# Mutating a nanobody against a COX assembly protein

The target was the COX assembly mitochondrial protein from Phaffomycetaceae.

Target sequence: MDKHNEKLPVWMLTPGEEKEARKRWKDYAYHQCDDAVKKFAECSKAAGLKVLFQCTDARDAMNACILKYQGPGELDRQRRILIAEKQSKLAEQK

Starting nanobody, numbered sequentially along the chain: QVQLQESGGGLVQPGGSLRLSCAASGSTSNILFEGWYRQVPGKERELVATIILFGITNFADSARGRFTISRGNAKNTVYLQMNNLKPEDTAVYYCWSEGLFSPGKKTWGQGTQVTVSS

The two are predicted to dock like this:
Amino acid sequence: MDKHNEKLPVWMLTPGEEKEARKRWKDYAYHQCDDAVKKFAECSKAAGLKVLFQCTDARDAMNACILKYQGPGELDRQRRILIAEKQSKLAEQK
Amino acid sequence: QVQLQESGGGLVQPGGSLRLSCAASGSTSNILFEGWYRQVPGKERELVATIILFGITNFADSARGRFTISRGNAKNTVYLQMNNLKPEDTAVYYCWSEGLFSPGKKTWGQGTQVTVSS
């Protein structure tokens, strides 16, 4: 915890908020790829420990989908969502 | 690049418990597999437990029912809780990970000794 806690401008994310934006960014891609993720999950449950060398088709499909949706433009969108939430919280406190 | 560091090994009596930790640092985004292997001298490494994306876990038959694997929520740490330890659990335990986009490329920790003996 920093010794001096100054409020940052609402348009600037703290390191913790940036980490949250990146978490949401990853979560967005996995949500968009829910079907591919579920197929890999089902295969991995059936394969048990053999998942390390089985389920490669499902893994490849999931990888391709995640790469499609996990782009830098989506990260910027997630950052803007967090900024809007900060603005809303500040307006609520006034 | 992911770096892994194990801790928590040691000497314990049969029936006892240990909790191993594996801290991951570096480029930890998109890890697909994390888990633990163990190795008895003169034998191949054997997979003990995995935790994969979204928390699916799998265990070797020798570990099922006695071991659990979990993640620290806010930390890049994987835990192996080992209960009801037996002399045959004596081994060097290695944490490992494999990335979503690098299939087959395993990253290993340096290992932590677990010894189960009277």
């Amino acid at each position: 915890m920093d010794k001096h806690n100054e409020k940052l401008p609402v348009w600037m994310l703290t390191p913790g908020e940036e980490k949250e934006a990146r978490k949401r960014w990853k979560d967005y891609a996995y949500h968009q790829c829910d079907d591919a993720v579920k197929k890999f999950a089902e295969c991995s449950k059936a394969a048990g420990l053999k998942v390390l060398f089985q389920c490669t088709d499902a893994r490849d499909a999931m990888n391709a989908c995640i790469l499609k949706y996990q782009g830098p433009g989506e990260l910027d969108r997630q950052r803007r969502i967090l900024i809007a939430e900060k603005q809303s919280k500040l307006a609520e406190q006034k | 690049q992911v770096q892994l560091q194990e801790s928590g090994g040691g000497l314990v009596q049969p029936g006892g418990s240990l909790r191993l930790s594996c801290a991951a640092s570096g480029s930890t985004s998109n890890i697909l597999f994390e888990g633990w292997y163990r190795q008895v001298p003169g034998k191949e490494r054997e997979l003990v437990a995995t935790i994969i994306l979204f928390g699916i876990t799998n265990f070797a038959d020798s570990a099922r029912g006695r071991f659990t694997i979990s993640r620290g929520n806010a930390k890049n740490t994987v835990y192996l809780q080992m209960n009801n330890l037996k002399p045959e659990d004596t081994a060097v335990y290695y944490c490992w990970s494999e990335g979503l986009f690098s299939p087959g490329k395993k990253t290993w920790g340096q290992g932590t000794q677990v010894t189960v003996s009277s």

All structures and effects here came from computational prediction, so real binding may differ.

## F33→Y + I52→Y + I56→E

In the starting nanobody, the first parent, F33 in CDR1 lay against target V51 and L52. In CDR2, I52 grazed target F40 and S44, while I56 rested on A41 and K45.

The predicted effect on binding was strongly unfavorable. The model could not place the nanobody reliably, leaving no contacts to explain why.

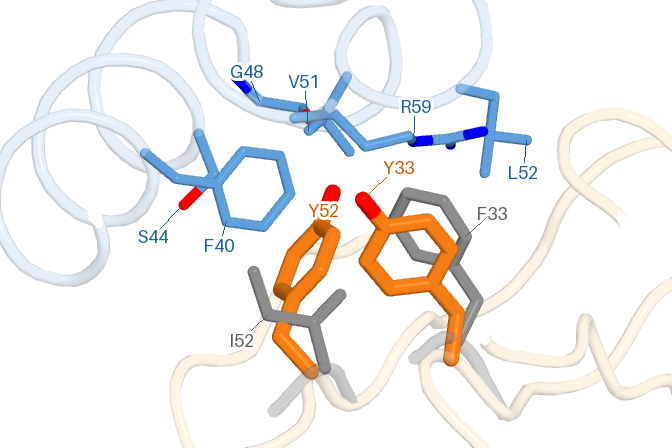
F33→Y and I52→Y overlaid on the parent's pose near target F40, V51 and L52, with old side chains gray, new ones orange and target residues blue. Here and below, any dashes link polar atoms that lie close in one sampled model; only those that persist from model to model count as bonds in the text.

## I52→L + F54→N + N58→H

Alongside I52 in CDR2, F54 touched target V37, and N58 met G48 and L49.

With these mutations, predicted affinity held, and the parent stayed. The nanobody's L52 settled against target F40 and H58 hydrogen-bonded to the S44 backbone, but N54 only brushed V37. Gains and losses may have canceled.

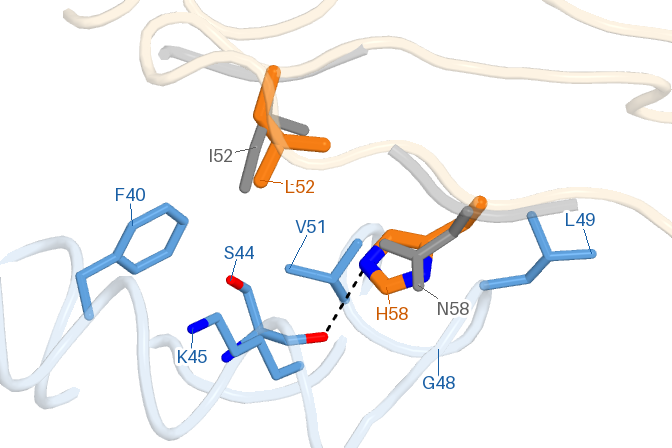
N58→H and I52→L beside target F40, S44, G48 and L49.

## F33→Y + I56→V + N58→L

These mutations replaced the side chains facing target V51 and L52 (F33), A41 and K45 (I56), and G48 and L49 (N58).

The trio seemed to help modelled binding and became the parent. Y33 kept the ring contacts, and its hydroxyl allowed a hydrogen bond to the target's V51 backbone. V56 retained K45, and L58 retained G48. Nanobody N30 gained a hydrogen bond to target Q70, while E98 lost its salt bridge to R59. No mutation could be credited alone.

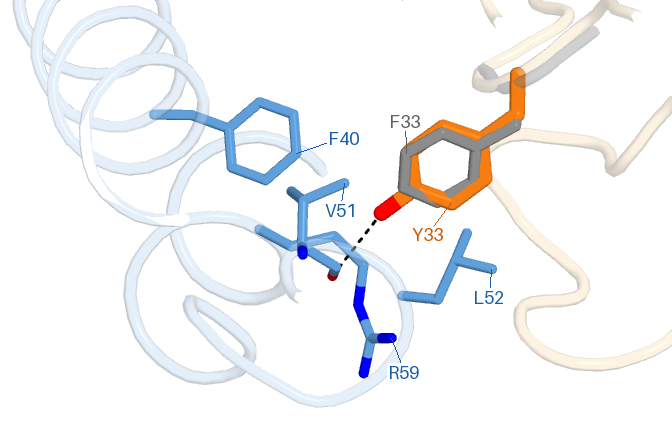
F33→Y among target F40, V51, L52 and R59.

## L53→Y + L58→F + F59→L

In CDR2, L53 sat against target Y30 and M62, L58 touched G48, and F59 skimmed L49.

Together, the mutations probably impaired binding severely, according to the model. Y53 reached target K26, and F58 spread over S44, K45, G48, L49 and V51, but the nanobody's N30 and Y33 lost their hydrogen bonds. The added bulk may have shifted the fit.

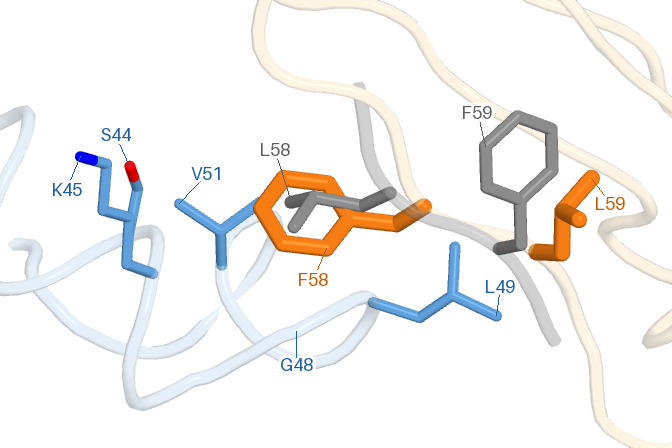
L58→F and F59→L near target S44, G48, L49 and V51.

## I52→Q + L100→T + F101→L

I52 lay at the edge of target F40 and S44. In CDR3, L100 contacted target N63 and I66, with a backbone hydrogen bond to N63, and F101 touched N63 and L67.

The computed verdict was strongly unfavorable, with no dependable binding geometry. Making positions 52 and 100 polar may have weakened their hydrophobic contacts.

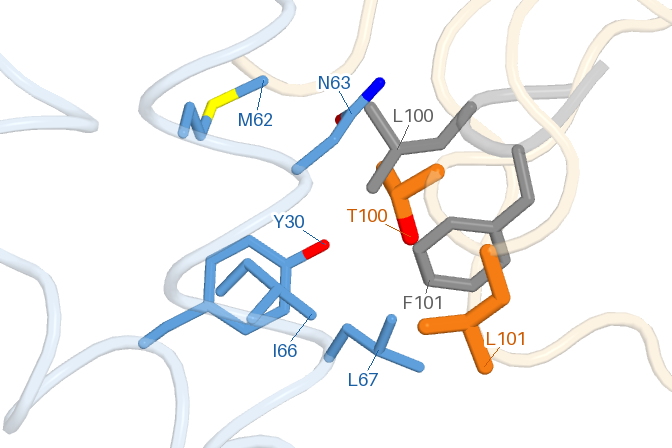
L100→T and F101→L by target N63, I66 and L67.

## L32→P + L53→Y

L32 in CDR1 leaned on target F40 and R59, and L53 on Y30 and M62.

As a result of this pair, predicted affinity fell sharply, and the placement became uncertain. Proline restricts the backbone and lacks leucine's reach, so it may have disrupted CDR1.

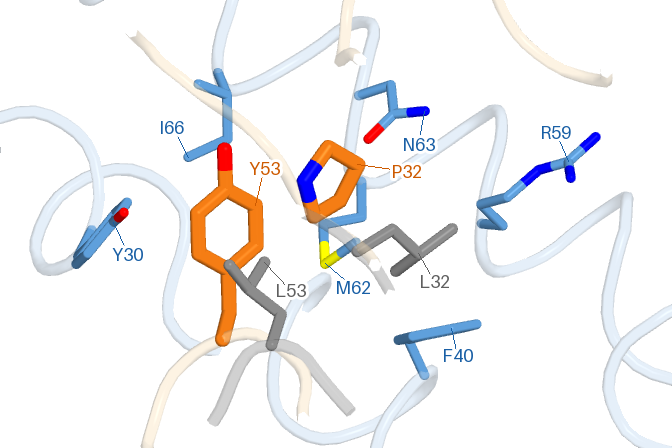
L53→Y and L32→P near target Y30, F40, R59 and M62.

## N30→D + L53→V + L58→F

Nanobody N30 hydrogen-bonded to target Y30 and Q70. L53 contacted target Y30 and M62, and L58 met G48.

This combination seemed to hurt modelled binding badly, and no trustworthy complex emerged. F58 had now appeared in two poor designs, though never alone.

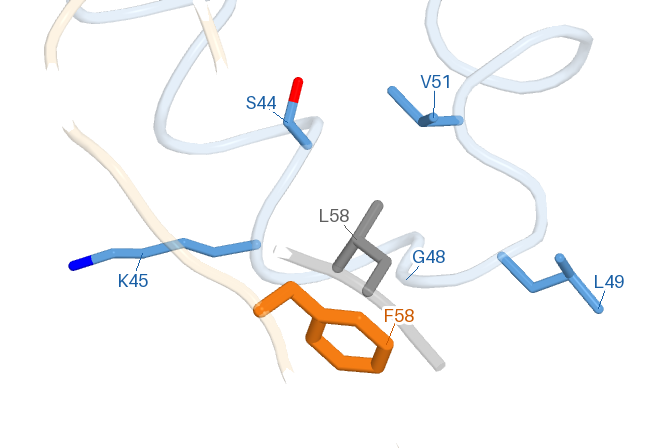
L58→F beside target S44, G48 and L49.

## S29→D + N30→D + L53→Y

S29 in CDR1 had no lasting contact. N30 bonded to target Y30 and Q70, while L53 lay against Y30 and M62.

The prediction was that these mutations probably improved binding greatly, and the design became the parent. D29 formed a salt bridge with target R22 and touched W25, and the backbones of D29 and I31 hydrogen-bonded to K26. D30 merely grazed K26. Y53 lay along target K26 and Y30 and hydrogen-bonded to D27, although Y33 lost its bond to V51.

An acidic CDR1 plausibly complemented the basic helix face around R22 and K26. Both Y53 and D30 had appeared in poor designs, so their context evidently mattered.

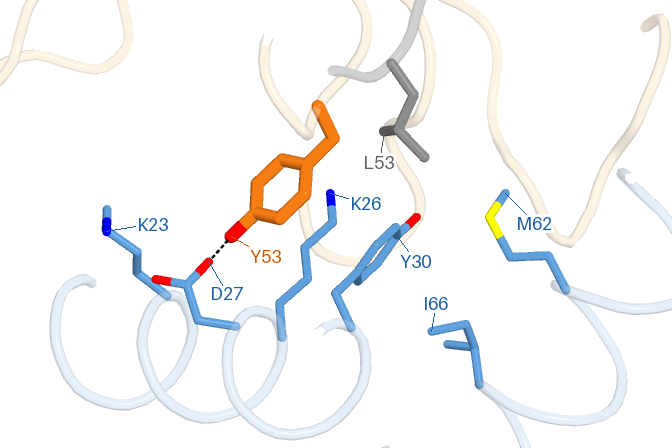
L53→Y next to target K26, D27 and Y30.

## L32→R + Y33→L + L100→E

All three sites faced largely hydrophobic surface: L32 at target F40 and M62, Y33 at V51 and L52, and L100 at M62, N63 and I66.

The model's call on binding was heavily unfavorable, and it found no convincing orientation. Burying charges against such surface is costly, which may explain the result.

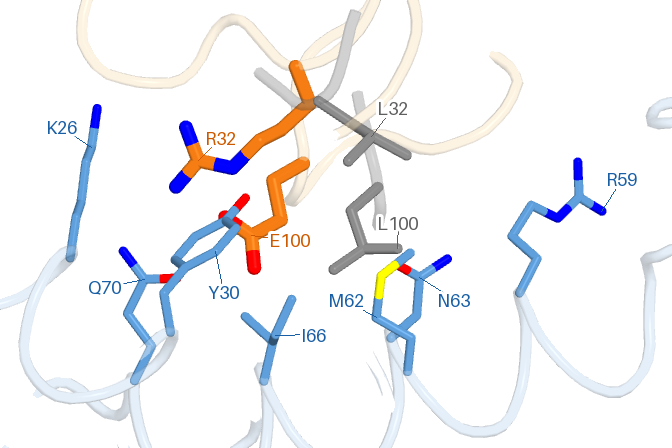
L100→E and L32→R near target R59, M62, N63 and I66.

## Y33→F + E34→M + Y53→F

Y33 covered target V51 and L52, and neighboring E34 had no stable contact. Y53 touched target K26 and Y30 and bonded to D27.

Following these changes, predicted affinity decreased. F33 kept its contacts, M34 made none consistently, and nanobody E98 and G99 engaged target R59. However, F53 retained only Y30, and I31 lost its bond to K26. Removing the hydroxyl at 53 may have loosened this end of the interface.

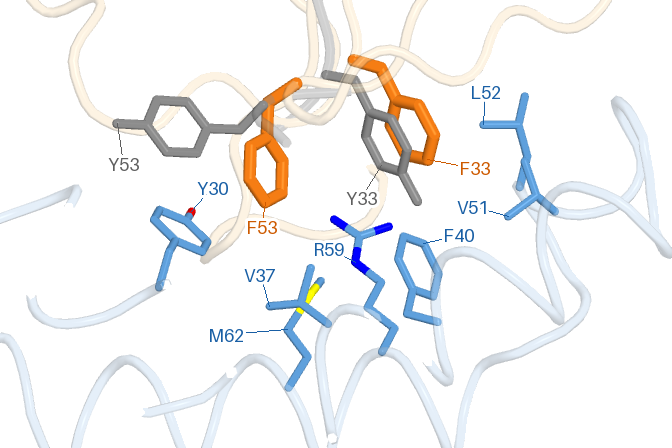
Y33→F and Y53→F among target Y30, F40, V51 and L52.

## D30→E + Y33→F + F101→Y

D30 brushed target K26, Y33 faced V51 and L52, and F101 spanned N63, I66 and L67.

The set seemed binding-neutral in the model, so the parent stayed. E30 remained peripheral, F33 held the same contacts, and Y101 kept only target L67. Nanobody E98 and G99 again bonded to target R59, perhaps offsetting L32's lost contact with F40.

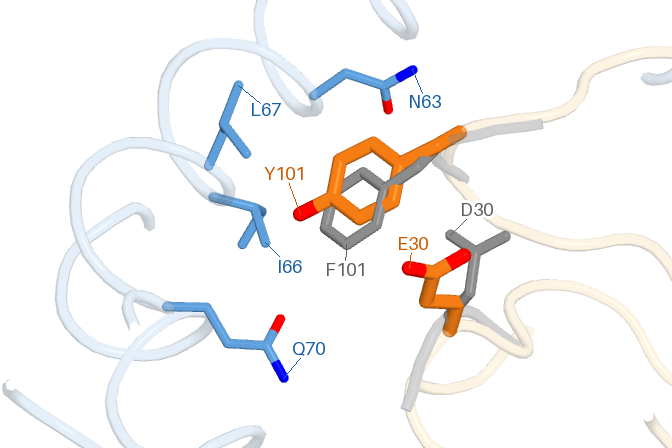
F101→Y and D30→E with target N63, I66, L67 and Q70.

## Y33→A + I52→H + F59→D

Y33 rested on target V51 and L52, I52 now pressed against F40, and F59 lightly touched L49.

These mutations probably did great harm to predicted binding, and the docking was unreliable. Removing a ring while adding polar groups may have left this hydrophobic patch poorly covered.

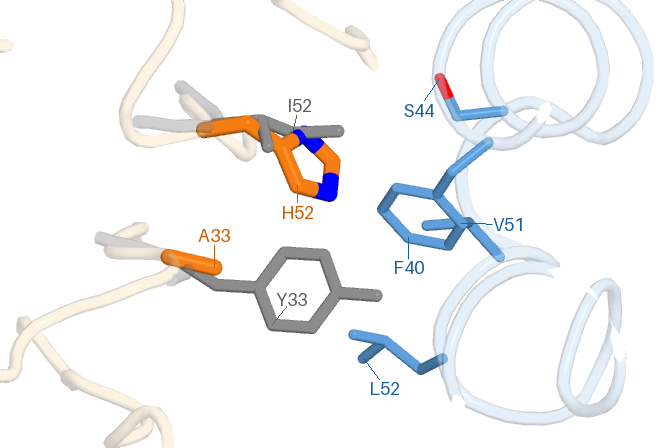
Y33→A and I52→H overlaid on the parent's pose near target F40, V51 and L52.

## I31→Q + L32→G + Y53→D

I31 bonded through its backbone to target K26, and L32 contacted F40 and M62. Y53 engaged target K26, D27 and Y30.

The expected effect on binding was very unfavorable, with no well-defined complex. Glycine removed a hydrophobic side chain, and D53 may have been repelled by target D27.

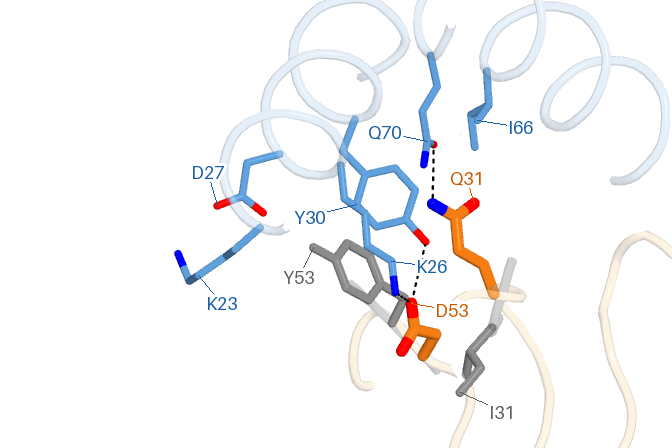
Y53→D and I31→Q near target K26, D27 and Y30.

## L58→T + L100→F

L58 lay against target S44 and G48, and L100 against M62, N63 and I66.

With this pair, predicted affinity dropped steeply. T58 kept only G48. F100 reached target Y30, while I31 lost its bond to K26 and D29 left W25. The larger ring may have displaced CDR1, though T58 could also have contributed.

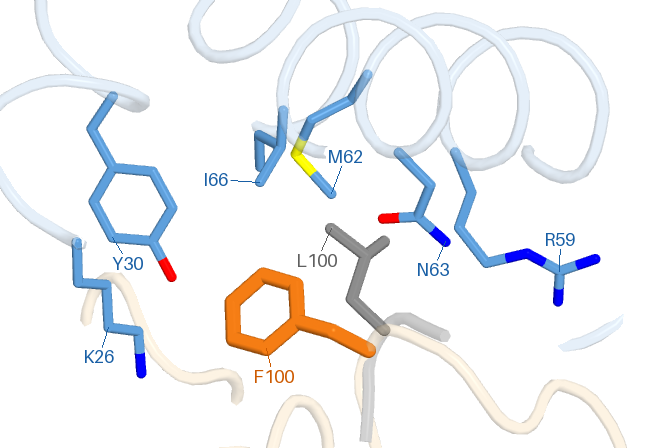
L100→F among target Y30, M62, N63 and I66.

## Y53→M + L100→W + F101→I

Y53 met target K26, D27 and Y30. L100 and F101 together covered target M62, N63, I66 and L67.

The changes seemed to hurt computed binding substantially. M53 touched Y30 and M62 without bonding to D27, W100 shifted toward L67, and I101 had no persistent contact. D29 gained a salt bridge to target K26, but CDR1's backbone bonds to it disappeared, suggesting that the loop had slipped.

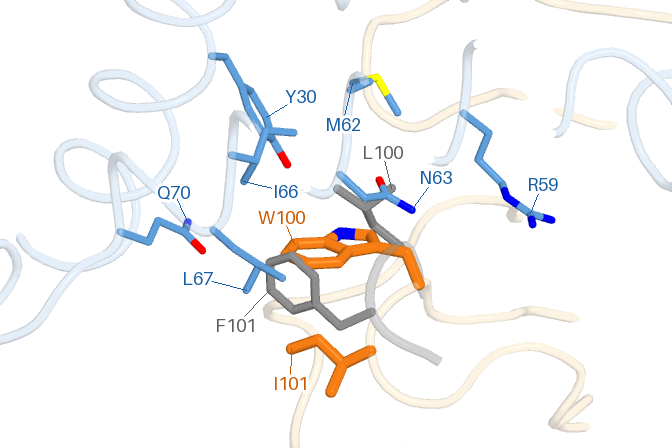
L100→W and F101→I by target M62, N63, I66 and L67.

## I52→L + F54→R + F59→V

I52 contacted target F40, and F59 skimmed L49. In this parent, F54 nestled among target Y30, V37, F40, A41 and M62.

By the model's account, the mutations probably weakened binding drastically, and no placement was credible. Leucine at 52 had been tolerated earlier, making a charged arginine in F54's hydrophobic pocket a likelier cause.

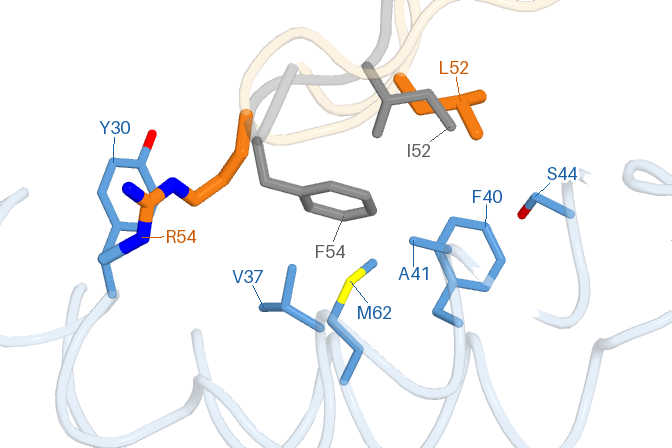
F54→R and I52→L among target Y30, V37, F40 and M62.

## T28→N + D29→E + F54→L

T28 in CDR1 grazed target K26. D29 paired with R22 and also engaged W25 and K26, while F54 occupied the pocket around V37 and F40.

The predicted effect on binding was strongly unfavorable. Neither N28 nor E29 held a contact, and L54 kept only target Y30 and V37. Glutamate preserved the charge but may have been too long, and leucine probably underfilled the pocket.

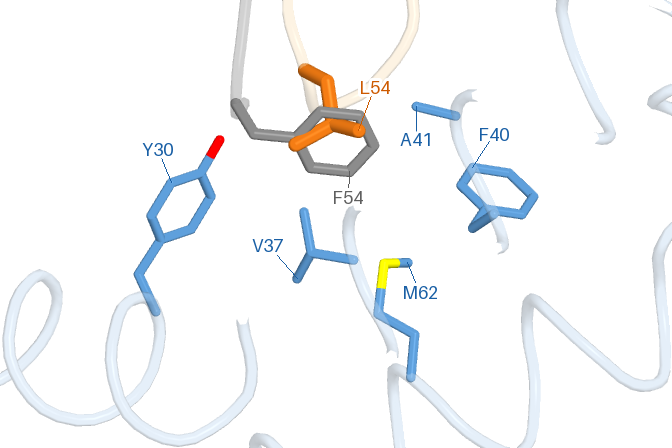
F54→L beside target Y30, V37, F40 and M62.

## Y33→F + F101→K

Y33 sat against target V51 and L52, and F101 against N63, I66 and L67.

As a result of these mutations, predicted affinity increased, and both were kept. F33 added target F40, while K101 only brushed N63 and L67. E98 regained its salt bridge to target R59, and G99's backbone hydrogen-bonded to it. Those bonds accompanied every Y33→F design, suggesting a link to F33, but the contacts did not explain what lysine contributed.

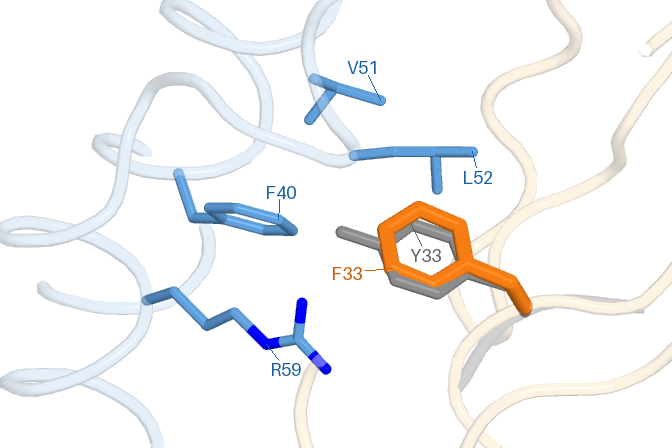
Y33→F among target F40, V51, L52 and R59.

## The final design

The best design carried S29→D + N30→D + L53→Y + I56→V + N58→L + F101→K, with position 33 back at phenylalanine. It was predicted to bind far better than the start, with a confidently modelled interface.

Final sequence: QVQLQESGGGLVQPGGSLRLSCAASGSTDDILFEGWYRQVPGKERELVATIIYFGVTLFADSARGRFTISRGNAKNTVYLQMNNLKPEDTAVYYCWSEGLKSPGKKTWGQGTQVTVSS

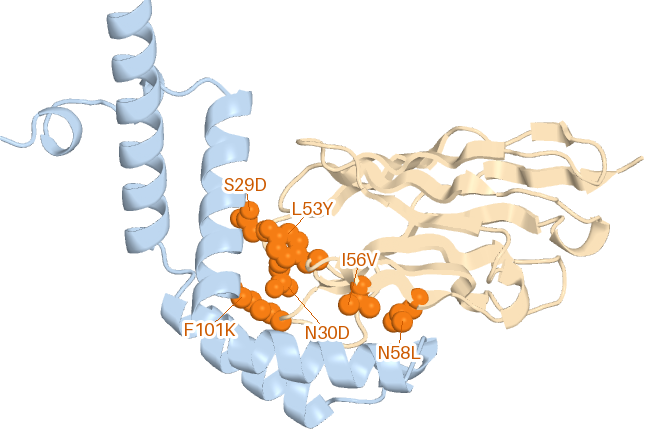
The final complex, with the target pale blue, the nanobody pale orange and side chains that differ from the start as orange spheres.

## What this target wants

The predictions favored a hydrophobic center with polar anchors. Nanobody L32 and aromatic F33 and F54 surrounded target F40, while framework L47 and CDR3 W96 covered target L52. Medium-sized aliphatic residues worked at 56, 58 and 100, facing target K45, G48 and I66 respectively.

Among the anchors, the model favored a short acid at 29 for target R22, CDR1 backbone bonds to K26, and tyrosine at 53 to lie along Y30 and bond to D27. E98 and G99 held target R59. Position 30 accepted either acid, and 101 did not need a ring.

Although mutations were only tested in combination, the predictions argued against charges at 32, 54 or 100, proline or glycine at 32, losing the ring at 33, and aromatic bulk at 100 or phenylalanine at 58. Extra contacts did not pay in designs that also lost their anchoring hydrogen bonds.